# Designing a minibinder against a FimD/PapC C-terminal domain

Target, a bacterial FimD/PapC C-terminal domain-containing protein: TVDMKNLVGRTIILIVRDVSGEFLPIGAQIIDDKNTSQSIIGQGGMAFVRGWDPEQQHLYVEWDKNKCLIKTNSAKQYAQDMPAGKIVQMEVSCIPQ

Starting minibinder, 83 residues: QTYKEKYRKFLKNVKKIKKLIKKIIEILDAEIKELEDGFVELSPKSPKFPGASLLFKLDGEITDKEIKEYLKFAEKLKKKINQ

Modelled complex:
Amino acid sequence: TVDMKNLVGRTIILIVRDVSGEFLPIGAQIIDDKNTSQSIIGQGGMAFVRGWDPEQQHLYVEWDKNKCLIKTNSAKQYAQDMPAGKIVQMEVSCIPQ
Amino acid sequence: QTYKEKYRKFLKNVKKIKKLIKKIIEILDAEIKELEDGFVELSPKSPKFPGASLLFKLDGEITDKEIKEYLKFAEKLKKKINQ
């Protein structure tokens, strides 16, 4: 019970690559289903995302006239994501829309 | 000796990232927020672009190409804020 609030505020570092395996460009925006900007892609394809649950909301990346959907391999990543409430790094692909 | 070389390269890389951060703060009139694990977030003070924060990792490697991309993005955003 003491740790319930830590689960709500969990921070994830996404490492985002396109379908070719290339990091997305620095400055590309991560947006949610409501078109709200959540983060910006930085060095090494990294972005800080807070409170994301892939089962409840989709995240997209936009830059210039491009848009892609962030996709995860949920079976493998859920097993890796259940440690003691630490920040989790996740490698994800972004599928063009 | 190998330890000394790694430490010297580490300091040089950190210096590059700090220099880039300082320049972007000047370009965007940004606020800095230190996060855990050596991460740093820069957010423009302008309310026009919420979520236009830039993420850096101070102990991460950064290439000259990435530095140019950060600066190009910052200049582009500055122009939008000023419009």

The site lay across the target's strands and adjoining loops. Strand residues I13, I40, M46 and F48 and loop residue I26 offered nonpolar surface, while Q43 offered hydrogen bonds. The starting binder met them with three strands, a loop and its second helix.

All structures and binding effects described here were computed, not measured. Each mutant was built from, and compared with, the best design so far, called the reference.

## Helix 2 and the binder's sheet

Y70N was predicted to destabilize the complex severely. In helix 2, Y70 had lain against target I26, G42 and Q43 and hydrogen-bonded to the Q43 backbone. The mutant could not be placed reliably on the target, perhaps because a polar amide is costly to bury beside I26.

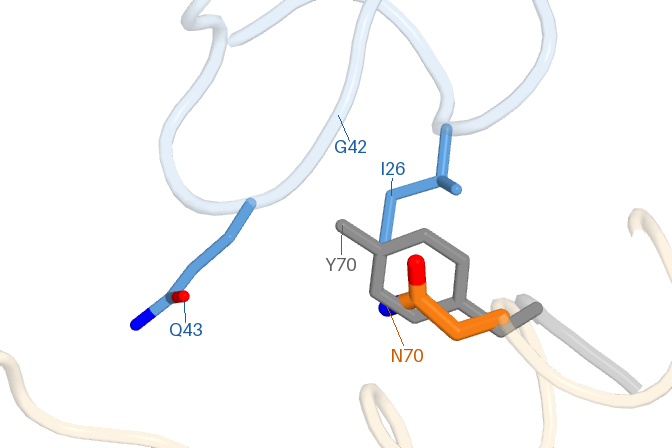
Y70N beside target I26, G42 and Q43, with the old side chain gray, the new one orange and target residues blue. The close-ups each come from a single predicted structure, whose polar contacts are dashed; the text counts only contacts that most of the models share.

F39I+E69R came out behind in the prediction. On strand 2, F39 had covered target I13, M46 and F48, whereas the shorter isoleucine only grazed I13 and Q89. In helix 2, residue 69 shifted from target I26 to P25. Binder E41 gained contact with target F48, but binder E66 lost its hydrogen bond to the target's G44 backbone. Thinner nonpolar packing was a plausible cause, though neither mutation was tested alone.

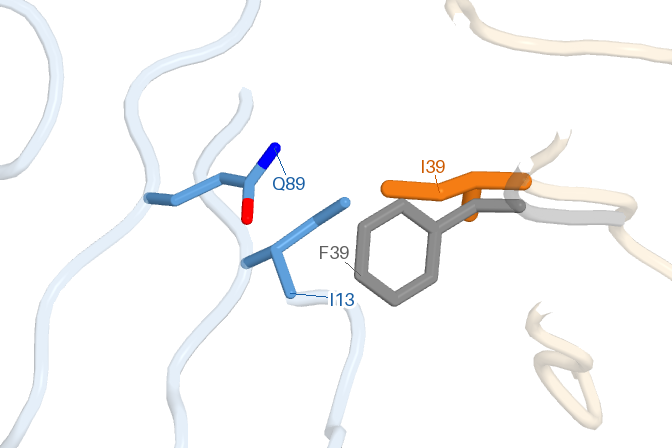
F39I with target I13 and Q89, the old binder laid onto the new pose.

F39E+F73N was predicted to weaken binding greatly, and no dependable pose emerged. Besides the F39 ring, it removed that of F73, which had rested on target G27 and I40 from helix 2. A carboxylate and an amide were probably poor partners for these nonpolar surfaces.

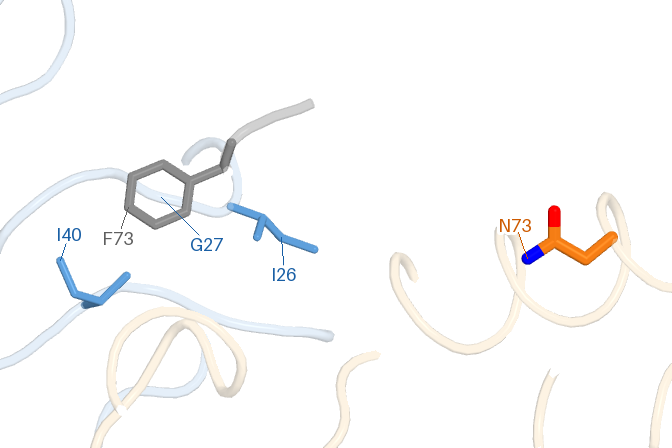
F73N with target I26, G27 and I40, the mutant laid onto the earlier design's pose.

E36W+F56N also fell far behind in the prediction. E36 on strand 1 had touched target I87, while F56 on strand 3 only brushed target Q43. Those modest contacts did not explain why the mutant lacked a credible pose; the binder's own fold may have suffered.

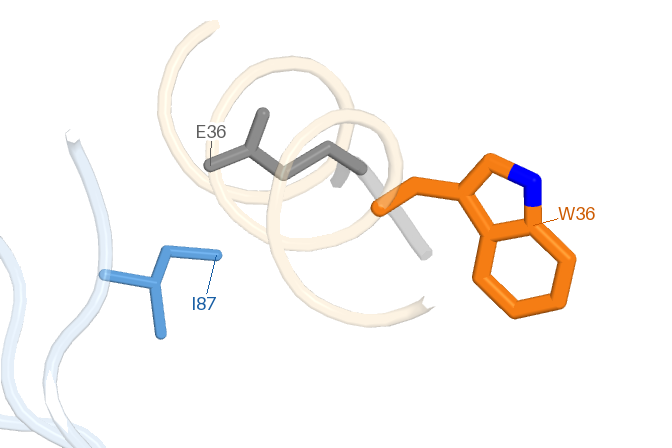
E36W near target I87.

## The loop before strand 3 and the edge of the site

G51N+E69Q was predicted to strengthen binding. Loop residue G51 had skimmed target S37, S39 and I40, whereas asparagine hydrogen-bonded to the S37 backbone and leaned on Q38. Q69 kept the glutamate's contact with target I26, without the charge. Here too, binder E41 gained target F48 and binder E66 lost its backbone hydrogen bond. The new loop anchor may have helped, although the mutations were not separated. This mutant became the reference.

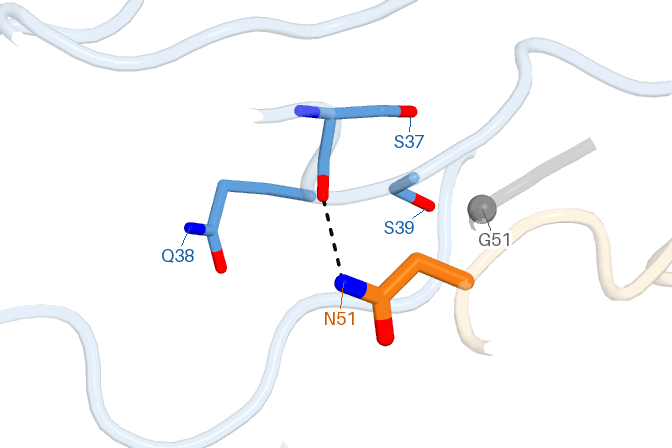
G51N beside target S37, Q38 and S39.

E36P+A52H came out ahead in the prediction. In the reference, E36 had formed a salt bridge with target K86. Proline instead lay against target I87, and binder D37 took over the bridge. In the loop, A52 had scarcely reached target I40, but histidine settled on it and hydrogen-bonded to target Q29. Either change could have supplied the gain, and both were carried forward.

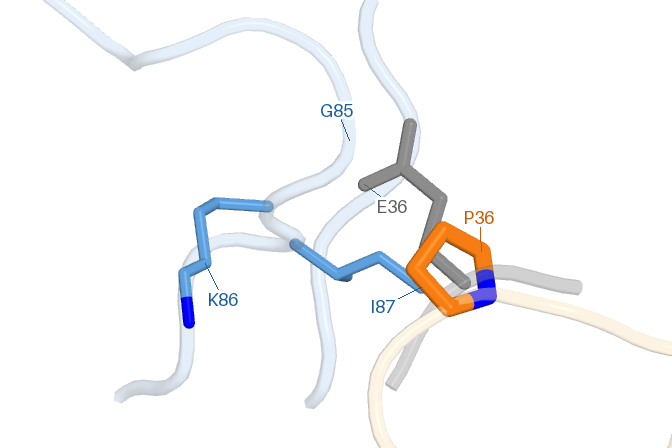
E36P near target G85, K86 and I87.

## Where the sheet and helix 2 meet the target

E41V+Y70K was predicted to destabilize the complex sharply, leaving its arrangement uncertain. E41 on strand 2 had touched target F48, and Y70 had occupied the space by target I26, G42 and Q43. Burying a lysine charge there may have been costly, though this pair alone could not show it.

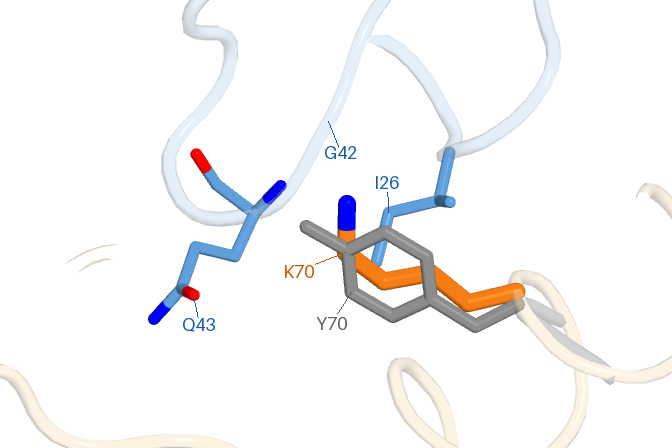
Y70K with target I26, G42 and Q43, the mutant laid onto the earlier design's pose.

Y70A, in contrast, was predicted to stabilize the complex. Alanine kept only the contact with target I26, but strand 3 engaged more fully: L54 reached target I26, F56 met target Q43, and L55 formed a backbone-to-backbone hydrogen bond with Q43. Meanwhile, P36 lost target I87 and H52 lost its bond to target Q29. A small nonpolar residue apparently let the strand settle closer, without the burial penalty suspected for asparagine or lysine. Y70A joined the reference.

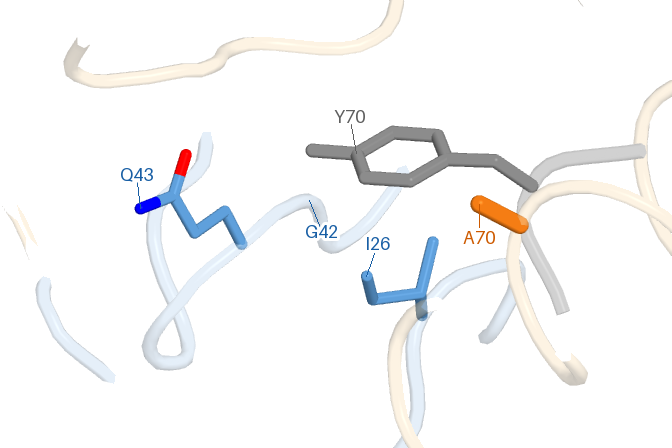
Y70A beside target I26, G42 and Q43.

## Strand 1

P36K left predicted binding essentially unchanged. Proline no longer had a steady target contact, and lysine added a hydrogen bond to the target's G85 backbone. Exposed hydrogen bonds compete with water, which may explain the lack of benefit. P36 was retained.

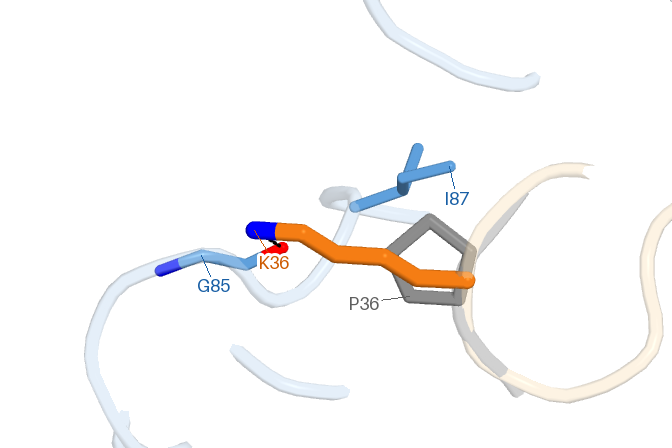
P36K near target G85 and I87.

L35M came out level in the prediction. Both side chains rested on target F48, suggesting that either flexible or branched nonpolar bulk could serve. L35 stayed.

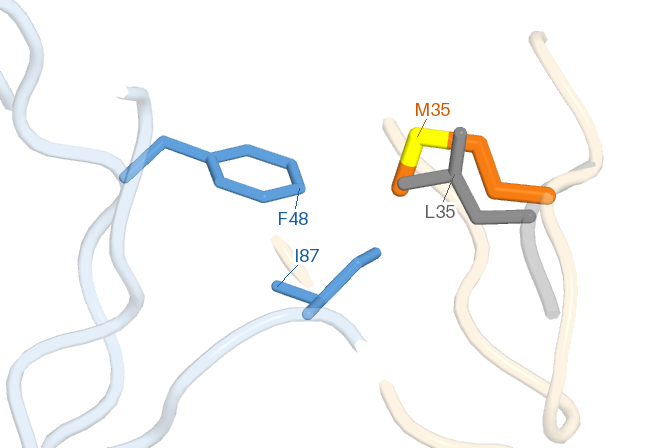
L35M near target F48 and I87.

## Strand 3 and its surroundings

F56R+I62P was predicted to weaken binding drastically, with no trustworthy pose. F56 had pressed against target Q43, which loop residue I62 only brushed. A charge in place of the ring, or proline's constraint on the backbone, could have disturbed the binder around Q43.

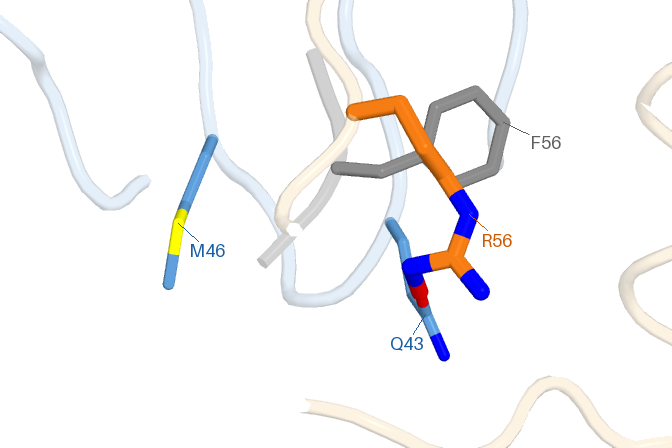
F56R near target Q43 and M46.

Q69E+F73Y neither stabilized nor destabilized the predicted complex appreciably. Like glutamine, E69 contacted target P25 and I26 and hydrogen-bonded to the I26 backbone. Y73 preserved the ring's contacts with target G27 and I40, though binder D37 stopped packing against target K86. These similarly shaped replacements seemed tolerated but were not kept.

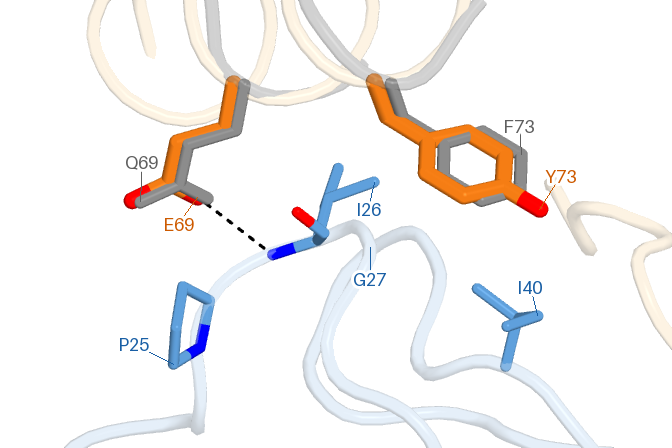
Q69E+F73Y with target P25, I26, G27 and I40.

L55A+F56Y finished far behind in the prediction. L55 had spanned target I13, M46 and F48. Alanine kept the last two and the backbone bond to target Q43, but lost I13. Y56 still touched Q43, and binder F39 gained target Q89. Underfilling the nonpolar patch seemed a likely cause, although harm from the tyrosine hydroxyl could not be excluded.

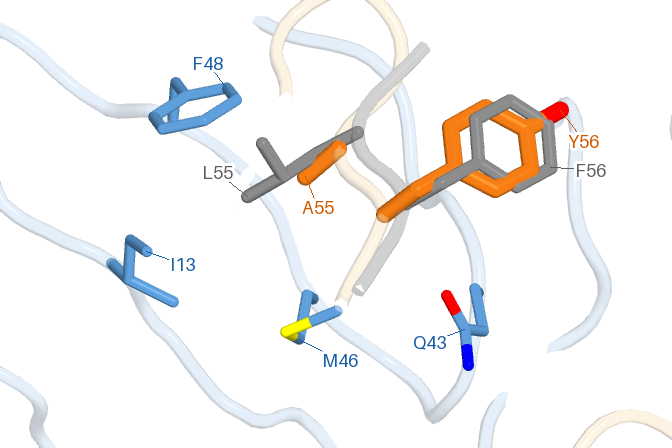
L55A+F56Y with target I13, Q43, M46 and F48.

G60A made no appreciable difference to predicted binding. Loop residue G60 had hardly met target Q43, whereas A60 hydrogen-bonded to it through the backbone. Binder D37 lost its packing against target K86, and the mutation was not adopted.

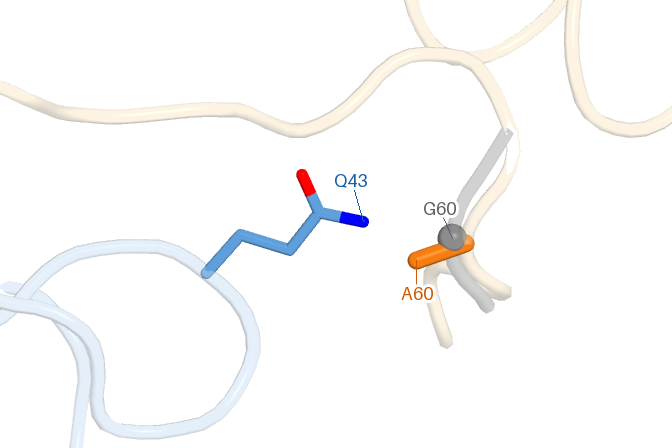
G60A beside target Q43.

E41V alone also came out even in the prediction, and was set aside. Valine lost the contact with target F48, binder D37 lost its packing and salt bridge with target K86, and binder L54 left target I26. These contacts thus appeared dispensable. The result also pointed to lysine as the problem in E41V+Y70K, although the reference had since changed.

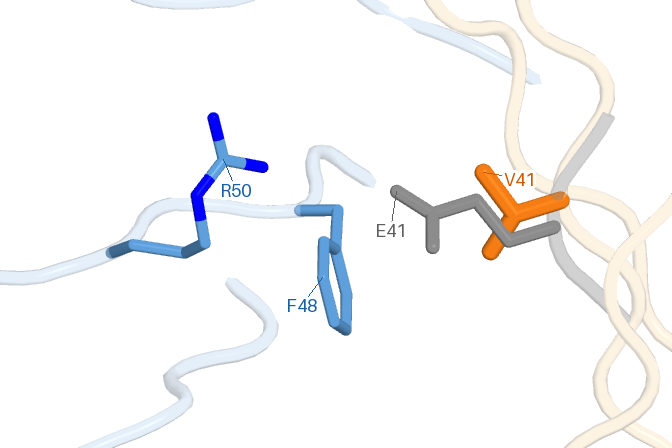
E41V near target F48 and R50.

E41I+L54W was predicted to destabilize the complex strongly. I41 still touched target F48, but W54 kept only I40 of the target I26 and I40 pair that leucine had bridged. Binder L55, Q69 and D37 lost packing against target F48, I26 and K86, respectively. Binder F39 gained target Q89, and H52 regained its bond to target Q29. Since valine was tolerated at 41, the bulky tryptophan was the likelier cause, perhaps prying the surfaces apart.

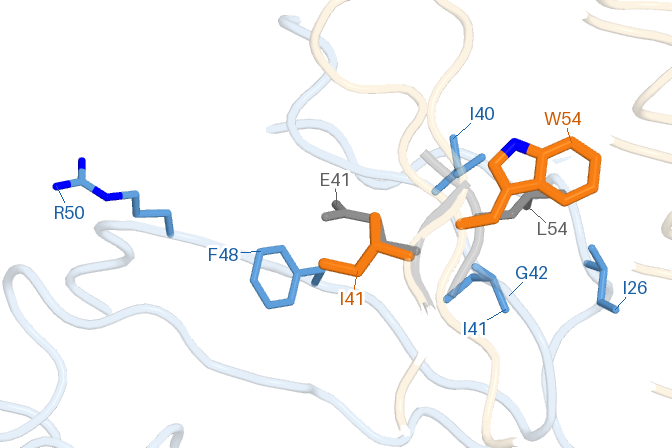
E41I+L54W with target I26, I40, I41, G42, F48 and R50.

H52I was predicted to weaken binding. Histidine had rested on target I40, which isoleucine only grazed, and neighboring N51 lost both its hydrogen bond to the target's S37 backbone and its contact with Q38. The flat ring may have held the loop in a way that a β-branched side chain could not.

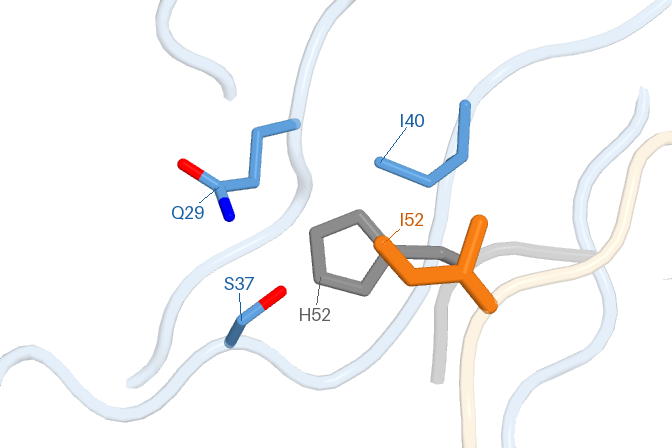
H52I near target Q29, S37 and I40.

S53G+E61P came out roughly level in the prediction and was not kept. Loop residue 53 remained at the fringe of target I40. P61 preserved the backbone hydrogen bond to target Q43, and binder G60 added another, suggesting that the glutamate side chain mattered little.

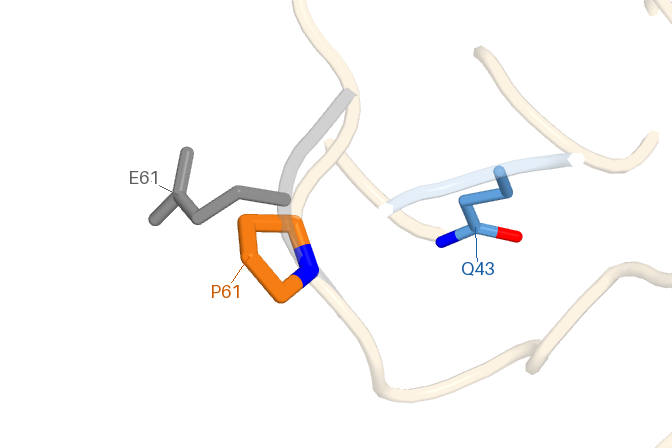
E61P beside target Q43.

## The assembled interface

The best design carried E36P+G51N+A52H+E69Q+Y70A. It came out far ahead of the start in the prediction, with a confidently modelled interface.

Final sequence: QTYKEKYRKFLKNVKKIKKLIKKIIEILDAEIKELPDGFVELSPKSPKFPNHSLLFKLDGEITDKEIKQALKFAEKLKKKINQ

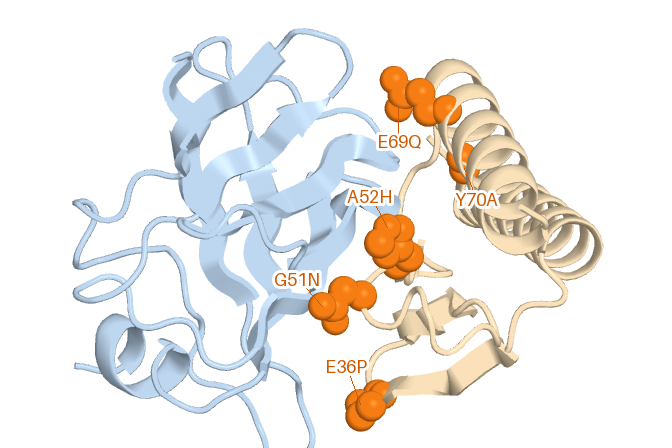
The whole final complex, with the target pale blue, the binder pale orange and side chains that differ from the start as orange spheres.

The predictions favored substantial nonpolar side chains over target I13, M46 and F48, supplied by binder F39, L55 and either leucine or methionine at 35. Around target I26, G27 and I40, they favored leucine at binder position 54, an aromatic ring at 73 and small, nonpolar alanine at 70. That alanine appeared to let strand 3 close on target Q43, which met F56 and hydrogen-bonded to the backbones of binder residues 55, 57 and 61. At the edge, the favored loop paired N51, reaching the target's S37 backbone, with H52 on target I40.

Binder positions 36, 41, 53, 60, 61 and 69 tolerated some substitutions, but extra hydrogen bonds at 36 and 60 brought no predicted gain. The predictions argued directly against asparagine at 70 and isoleucine at 52. Less certainly, because the mutations came in pairs, they disfavored lysine at 70, tryptophan at 54, smaller side chains at 39 and 55, and replacing the rings at 39, 56 or 73 with charged or small polar residues.